# A nanobody against a DUF7480 domain-containing protein from Yersiniaceae

Target sequence: MASNSGEGVCFHVPDSKNYQPSLIAINPRDTPPQRLSVVDAPDLTINNGMLCIPPGFYSFPSAGQFIVRYILTSPTDSESPRSVVAGIELSDGQIKNIPLSDAEITR

Starting nanobody, numbered sequentially rather than by an antibody scheme: QLQLVESGGGLVQAGGSMRLSCAASGSIDFNFVGWHRQAPGKQRELVAAIIDGYTYYDDSVKGRFTISRDNTKNTVYLQMNSLKVEDTAVYYCARYNFGVGRGDSYWGQGTQVTVSS

Predicted starting complex, target first:
């Protein structure tokens, strides 16, 4: 579940353990694959089960729909990577999750 | 359930080349895949990935390794050139099963690559 706070746009990470993001992609919903913006080894951390994207990392507009993908890896746990996708909509200072089609989730 | 099987590993001398393959048991598109590796006594690390239209490489392998895919064969490849002793590891194929919840992904069983000097 995504939320908007003073720390930016935050995503709940269930059972986060020591997972941290090794890759994140933040793009407007209709971005074609050739134009995806992806950040490897992002300077982001998961704290208290929340992955927060501060405005200095990515400046979300006041309105729009976005697809956010991140790959989580554990430096001290040999468990599988986790690959999370979230659809979000921003409007009037609010943020909500939006459903994505199967093709938007994995294709 | 989806099964991933890596192959192509083995012993190779430093400076040599090797191509790893990862075959899927079911019909899938490899638009979200990666190769990870784990050296003895080390943690598993991401080596290369395809994220839809984006291709990622770790700095330690950039220019030497190439990830590619053949969706008609349900196979993803890792071409490894100019191999170094430091590349010795078990290499695991990952199919990133992107999801809205936990996002658990699939591993293969791994294939050993040993680079001798």
């Amino acid at each position: 579940m995504a939320s908007n706070s003073g720390e930016g746009v935050c995503f709940h990470v269930p059972d986060s353990k020591n997972y941290q993001p090794s890759l994140i992609a933040i793009n407007p919903r209709d971005t074609p694959p050739q134009r995806l913006s992806v950040v490897d080894a992002p300077d982001l951390t998961i704290n208290n089960g929340m992955l927060c994207i501060p405005p200095g990392f990515y400046s979300f507009p006041s309105a729009g729909q976005f697809i956010v993908r991140y790959i989580l890896t554990s430096p001290t746990d040999s468990e599988s990577p986790r690959s999370v996708v979230a659809g979000i909509e921003l409007s009037d200072g609010q943020i909500k999750n939006i459903p994505l089609s199967d093709a938007e989730i994995t294709r | 359930q989806l099964q991933l099987v890596e192959s192509g590993g083995g012993l190779v001398q430093a400076g040599g080349s090797m191509r790893l393959s990862c075959a899927a048991s079911g019909s899938i598109d490899f638009n979200f895949v990666g190769w990870h590796r784990q050296a003895p006594g080390k943690q598993r690390e991401l080596v290369a990935a395809i994220i839809d239209g984006y291709t990622y490489y770790d700095d330690s392998v950039k220019g030497r390794f190439t990830i590619s895919r053949d969706n008609t064969k349900n196979t993803v490849y890792l071409q490894m050139n100019s191999l170094k002793v430091e590349d010795t590891a078990v290499y695991y194929c990952a199919r990133y099963n992107f999801g809205v919840g936990r996002g658990d992904s699939y591993w293969g069983q791994g294939t050993q690559v040993t680079v001798s000097s």

Nothing was measured at the bench: all structures and effects on binding were predicted by a model.

## CDR2 and CDR1 at the target's C-terminus

The first variant carried D52L in CDR2, where Asp52 lay against target Pro33 and Leu36 and formed a salt bridge with target Arg107. Predicted affinity decreased sharply relative to the starting design, which remained the reference. The complex could not be modelled reliably, but removing an acid from beside an arginine was a plausible cause.

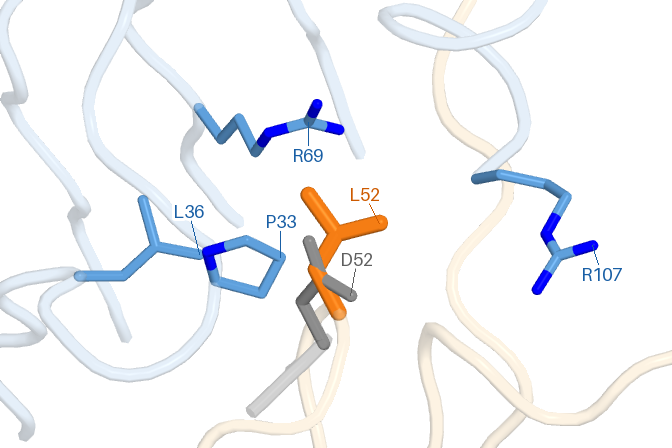
D52L near target Pro33, Leu36, Arg69 and Arg107, with the old side chain gray, the new one orange and target residues blue. These views use one predicted model apiece and draw its polar contacts as dashes; the text counts only contacts that most of the models share.

D52E lengthened the same salt-bridging aspartate by one methylene. This was predicted to be neutral and was not kept. Glu52 touched target Leu36 and paired with target Arg69 instead, while binder Asn31 lost a hydrogen bond and binder Ile51 left target Leu23. Together, the two variants suggested that negative charge mattered more than which arginine received it.

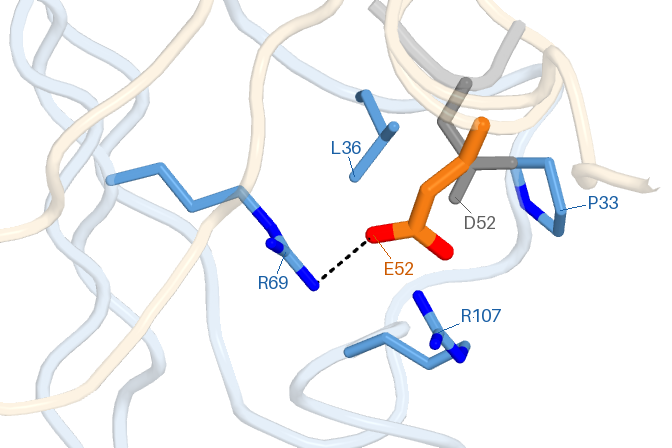
D52E with target Pro33, Leu36, Arg69 and Arg107.

In CDR1, N31W replaced an asparagine that rested on target Arg107 and hydrogen-bonded to its backbone. The variant came out behind in the prediction. No dependable structure emerged; the indole may have been too bulky to reproduce that close polar contact.

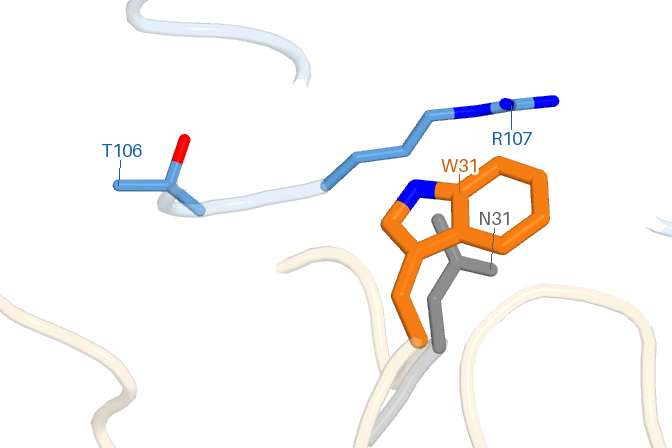
N31W beside target Thr106 and Arg107.

## CDR3 along the target strand

V100T put a hydroxyl in place of one methyl of Val100, which only grazed target Val84 and Val85. Predicted affinity increased greatly, and this variant became the reference. Thr100 made similarly marginal contacts, with target Val85 and Ile105, so packing did not explain the gain. A partly exposed site may have preferred a more polar side chain of the same shape.

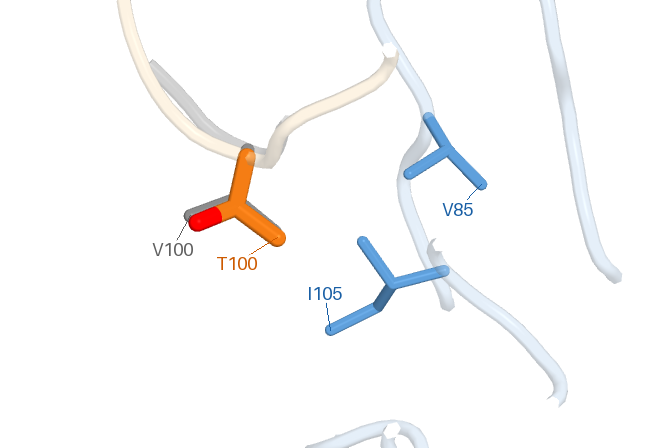
V100T near target Val85 and Ile105.

On that background came S105N. Binder Ser105 sat against target Pro81, made a main-chain hydrogen bond with it, and also bonded to target Ser83. The mutation was predicted to be strongly deleterious. The nanobody's placement was uncertain, but a longer amide might not have fitted where the two backbones ran so close.

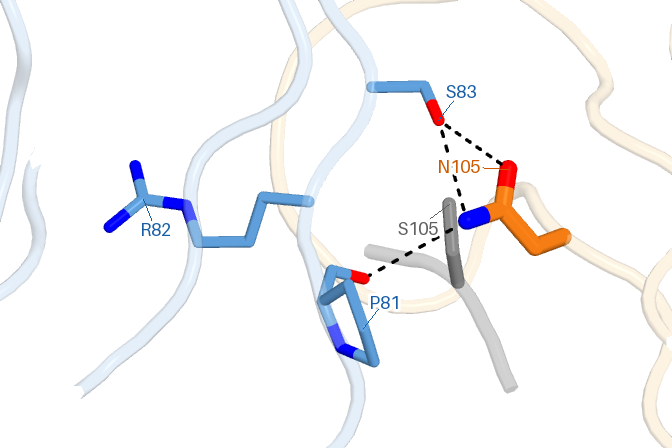
S105N with target Pro81, Arg82 and Ser83.

F98L removed the ring of binder Phe98, which nestled among target Arg69, Ile71, Ser83, Val84 and Val85. It was expected to hurt binding badly. There was no trustworthy pose to inspect, though leucine probably could not cover the surface spanned by the flat ring.

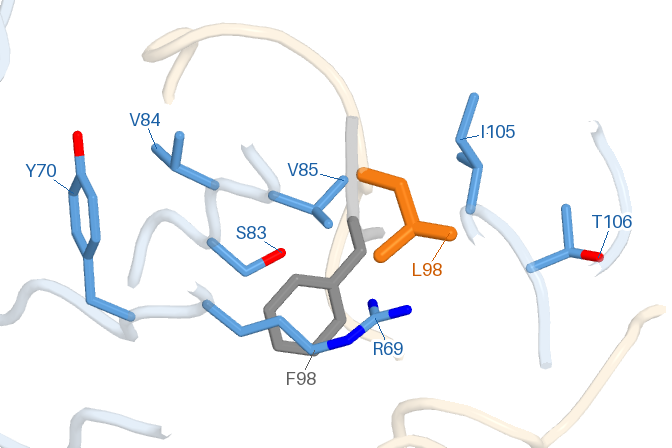
F98L among target Arg69, Tyr70, Ser83, Val84, Val85, Ile105 and Thr106.

## CDR2 on the target's sheet

Y56V shortened binder Tyr56, which contacted target Val38 in the reference, having lain on target Leu23 and Asp40 in the starting model. The mutation was predicted to stabilize the complex substantially, and it joined V100T in the reference. Val56 kept the Val38 contact, while binder Phe32 slipped off target Arg107. No added contact accounted for the gain; perhaps a compact, β-branched side chain sat more easily against the sheet.

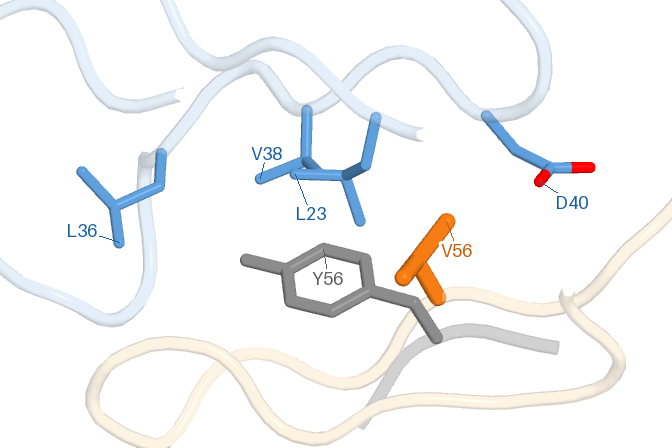
Y56V facing target Leu23, Leu36, Val38 and Asp40.

V56K then swapped that valine, resting on target Val38, for a long cation. The variant fell far behind in the prediction. Yet Lys56 touched target Val38 and Asp40, hydrogen-bonding to the backbone of the first and forming a salt bridge with the second, and binder Arg44 gained a salt bridge to target Asp77. Desolvating and ordering the lysine may have cost more than these pairings returned.

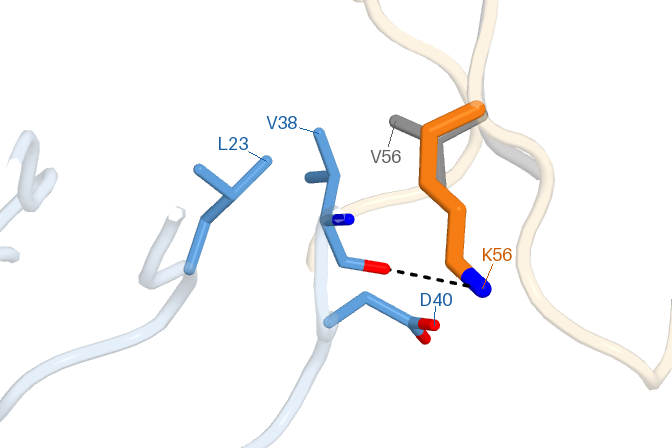
V56K with target Leu23, Val38 and Asp40.

Next door, Y57H altered a tyrosine that only brushed target Asp40. Predicted affinity was essentially unchanged, and the reference stood. His57 was just as peripheral, which probably explained the indifference.

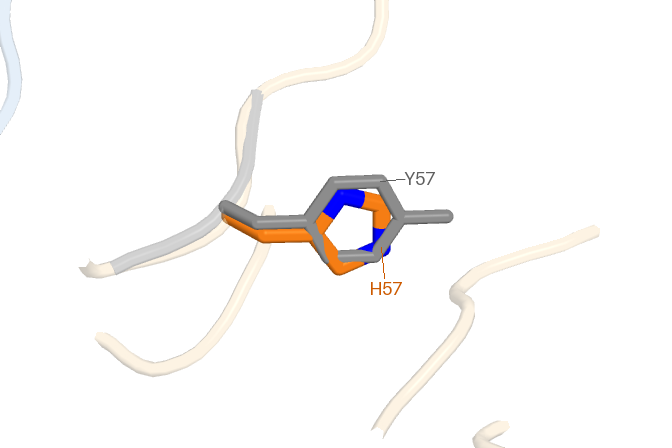
Y57H, with no target residue near enough to draw.

Y54F took the hydroxyl from binder Tyr54, which lay across target Leu36 and Val38. The prediction put this variant level with the reference, so tyrosine stayed. Phe54 held both contacts, suggesting that the hydroxyl contributed little.

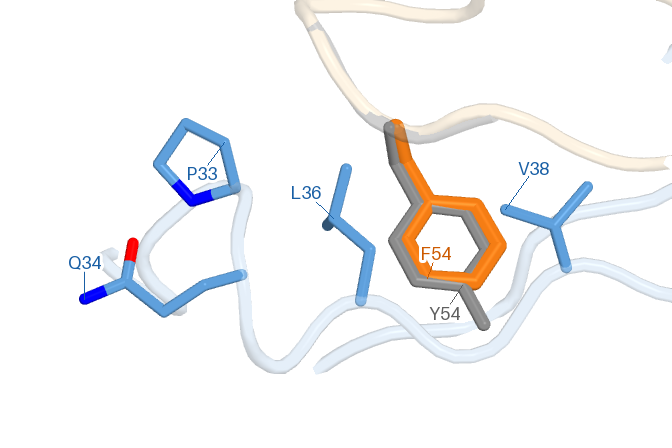
Y54F near target Pro33, Gln34, Leu36 and Val38.

## CDR3 and the neighbouring CDR1 ring

G103W added a large side chain at binder Gly103, whose backbone paired with that of target Ser83. It was predicted to destabilize the complex severely. The nanobody docked differently, with Trp103 hydrogen-bonding to target Asp40. Presumably the original arrangement had no room for an indole, or needed glycine's backbone freedom.

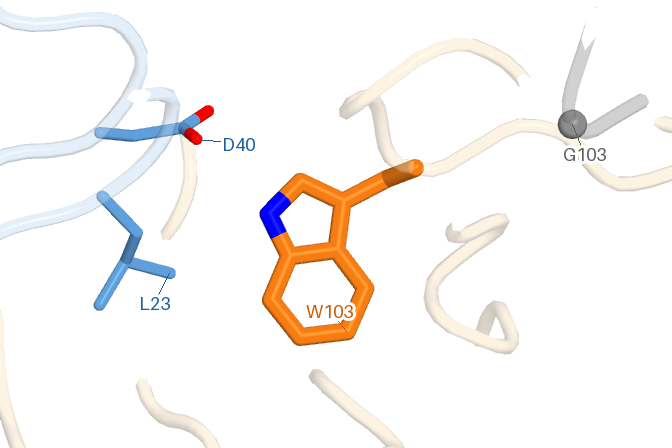
G103W near target Leu23 and Asp40, with the old binder superposed on the new pose.

F32Y added a hydroxyl to CDR1's Phe32, then leaning on target Arg69 and Thr106. The mutation was predicted to be neutral and was not carried forward. Tyr32 retained both contacts, reached target Arg107 and hydrogen-bonded to Arg69. That bond may simply have replaced one to water.

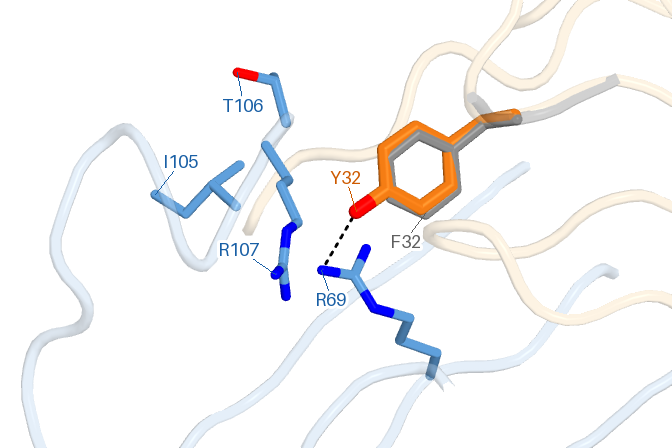
F32Y with target Arg69, Ile105, Thr106 and Arg107.

S105N was tried again, now with Val56 present, replacing the serine bonded to target Pro81 and Ser83. Once more, predicted affinity decreased steeply. This time the model showed Asn105 hydrogen-bonding to target Ser80, Pro81 and Ser83, with new contacts from binder Leu46 and Asn97. However, binder Gly99 lost its main-chain bonds to target Ser83 and Val85, and binder Asn31 lost its bond to target Arg107. Accommodating the amide appeared to disturb the backbone pairing further along.

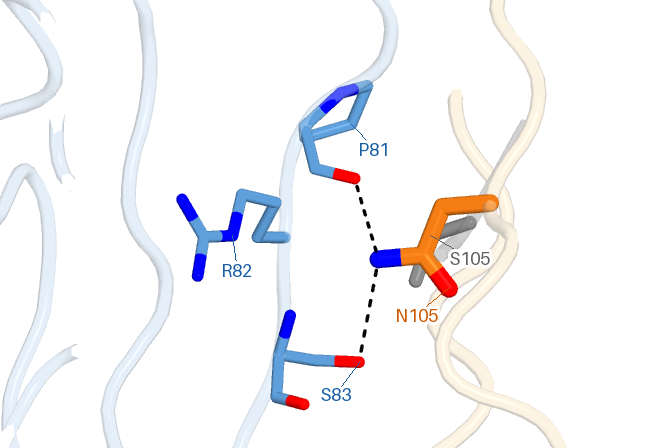
S105N on the Val56 background, beside target Pro81, Arg82 and Ser83.

D104A trimmed binder Asp104, which made only glancing contact with target Pro81 and Arg82. It was expected to hurt considerably. Ala104 just reached Pro81, and binder Arg102 lost its backbone hydrogen bond to Arg82, although the framework gained contacts with target Ser78 and Asp40. The aspartate may have shaped the loop or eased repulsion between those two arginines.

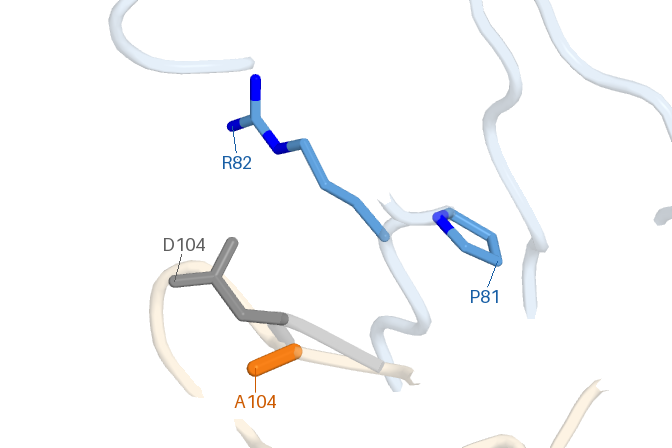
D104A near target Pro81 and Arg82.

T100I made binder Thr100, by now settled against target Ile105, larger and nonpolar. This variant came out behind in the prediction. Ile100 still met Ile105, but binder Arg102 lost its salt bridge to target Asp15 and its hydrogen bond to target Arg82. With valine and isoleucine both trailing threonine, the hydroxyl seemed to be the useful feature.

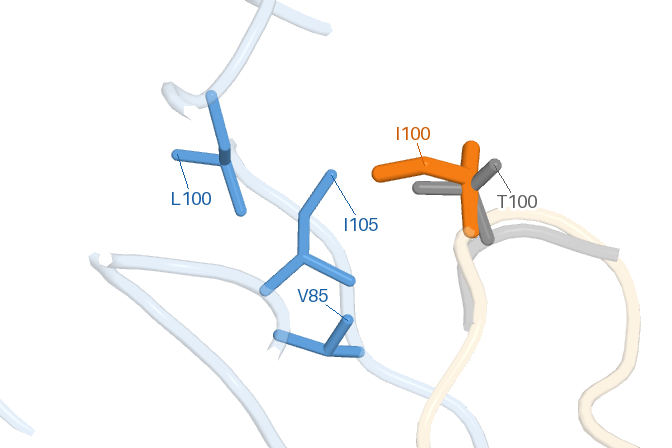
T100I with target Val85, Leu100 and Ile105.

Y96V cut back binder Tyr96, which lay on target Ile71. The mutation was predicted to be highly deleterious. No reliable pose was obtained, but valine was probably too short to reach Ile71. The same exchange that was favored at position 56 thus did not transfer here.

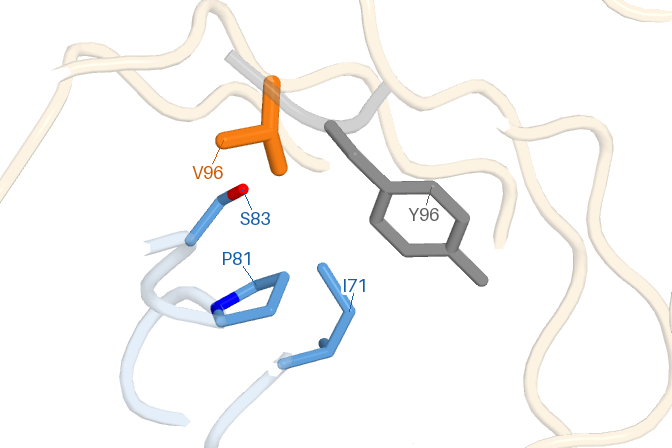
Y96V near target Ile71, Pro81 and Ser83.

## The whole interface

The best design carried V100T and Y56V. It came out far ahead of the start in the prediction, with a confidently modelled interface.

Final sequence: QLQLVESGGGLVQAGGSMRLSCAASGSIDFNFVGWHRQAPGKQRELVAAIIDGYTVYDDSVKGRFTISRDNTKNTVYLQMNSLKVEDTAVYYCARYNFGTGRGDSYWGQGTQVTVSS

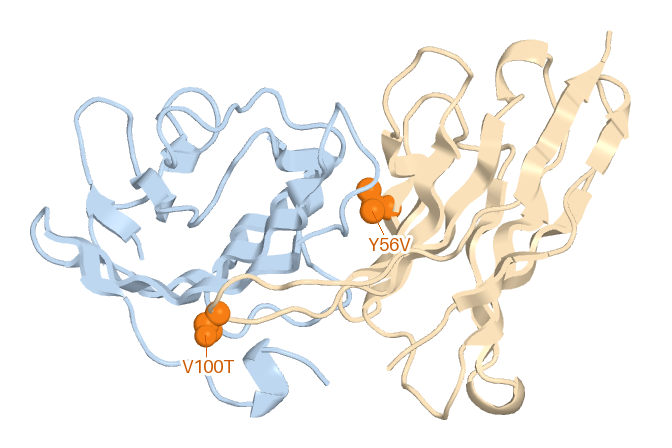
The final complex, with the target pale blue, the binder pale orange, and the side chains from Y56V and V100T as orange spheres.

The predictions favored a CDR3 whose backbone paired with target Pro81, Ser83 and Val85 through small residues: Gly99, Gly103 and Ser105. Alongside these, they favored aromatic rings at binder positions 96 and 98 over target Ile71, a small polar threonine at 100, and aspartate at 104 despite its scant contact. Outside CDR3, they preferred asparagine to tryptophan at 31, an acid at 52 near target Arg69 and Arg107, and a compact hydrophobic residue at 56 against target Val38. Binder positions 32 and 54 accepted either phenylalanine or tyrosine, and 57 tolerated histidine.

They disfavored bulk at 103 or 105, smaller aliphatic replacements for the CDR3 rings at 96 and 98, loss of the acid at 52 or 104, and lysine at 56. Extra hydrogen bonds or salt bridges did not by themselves raise predicted affinity; both gains came from mutations that added no polar contact at the changed position.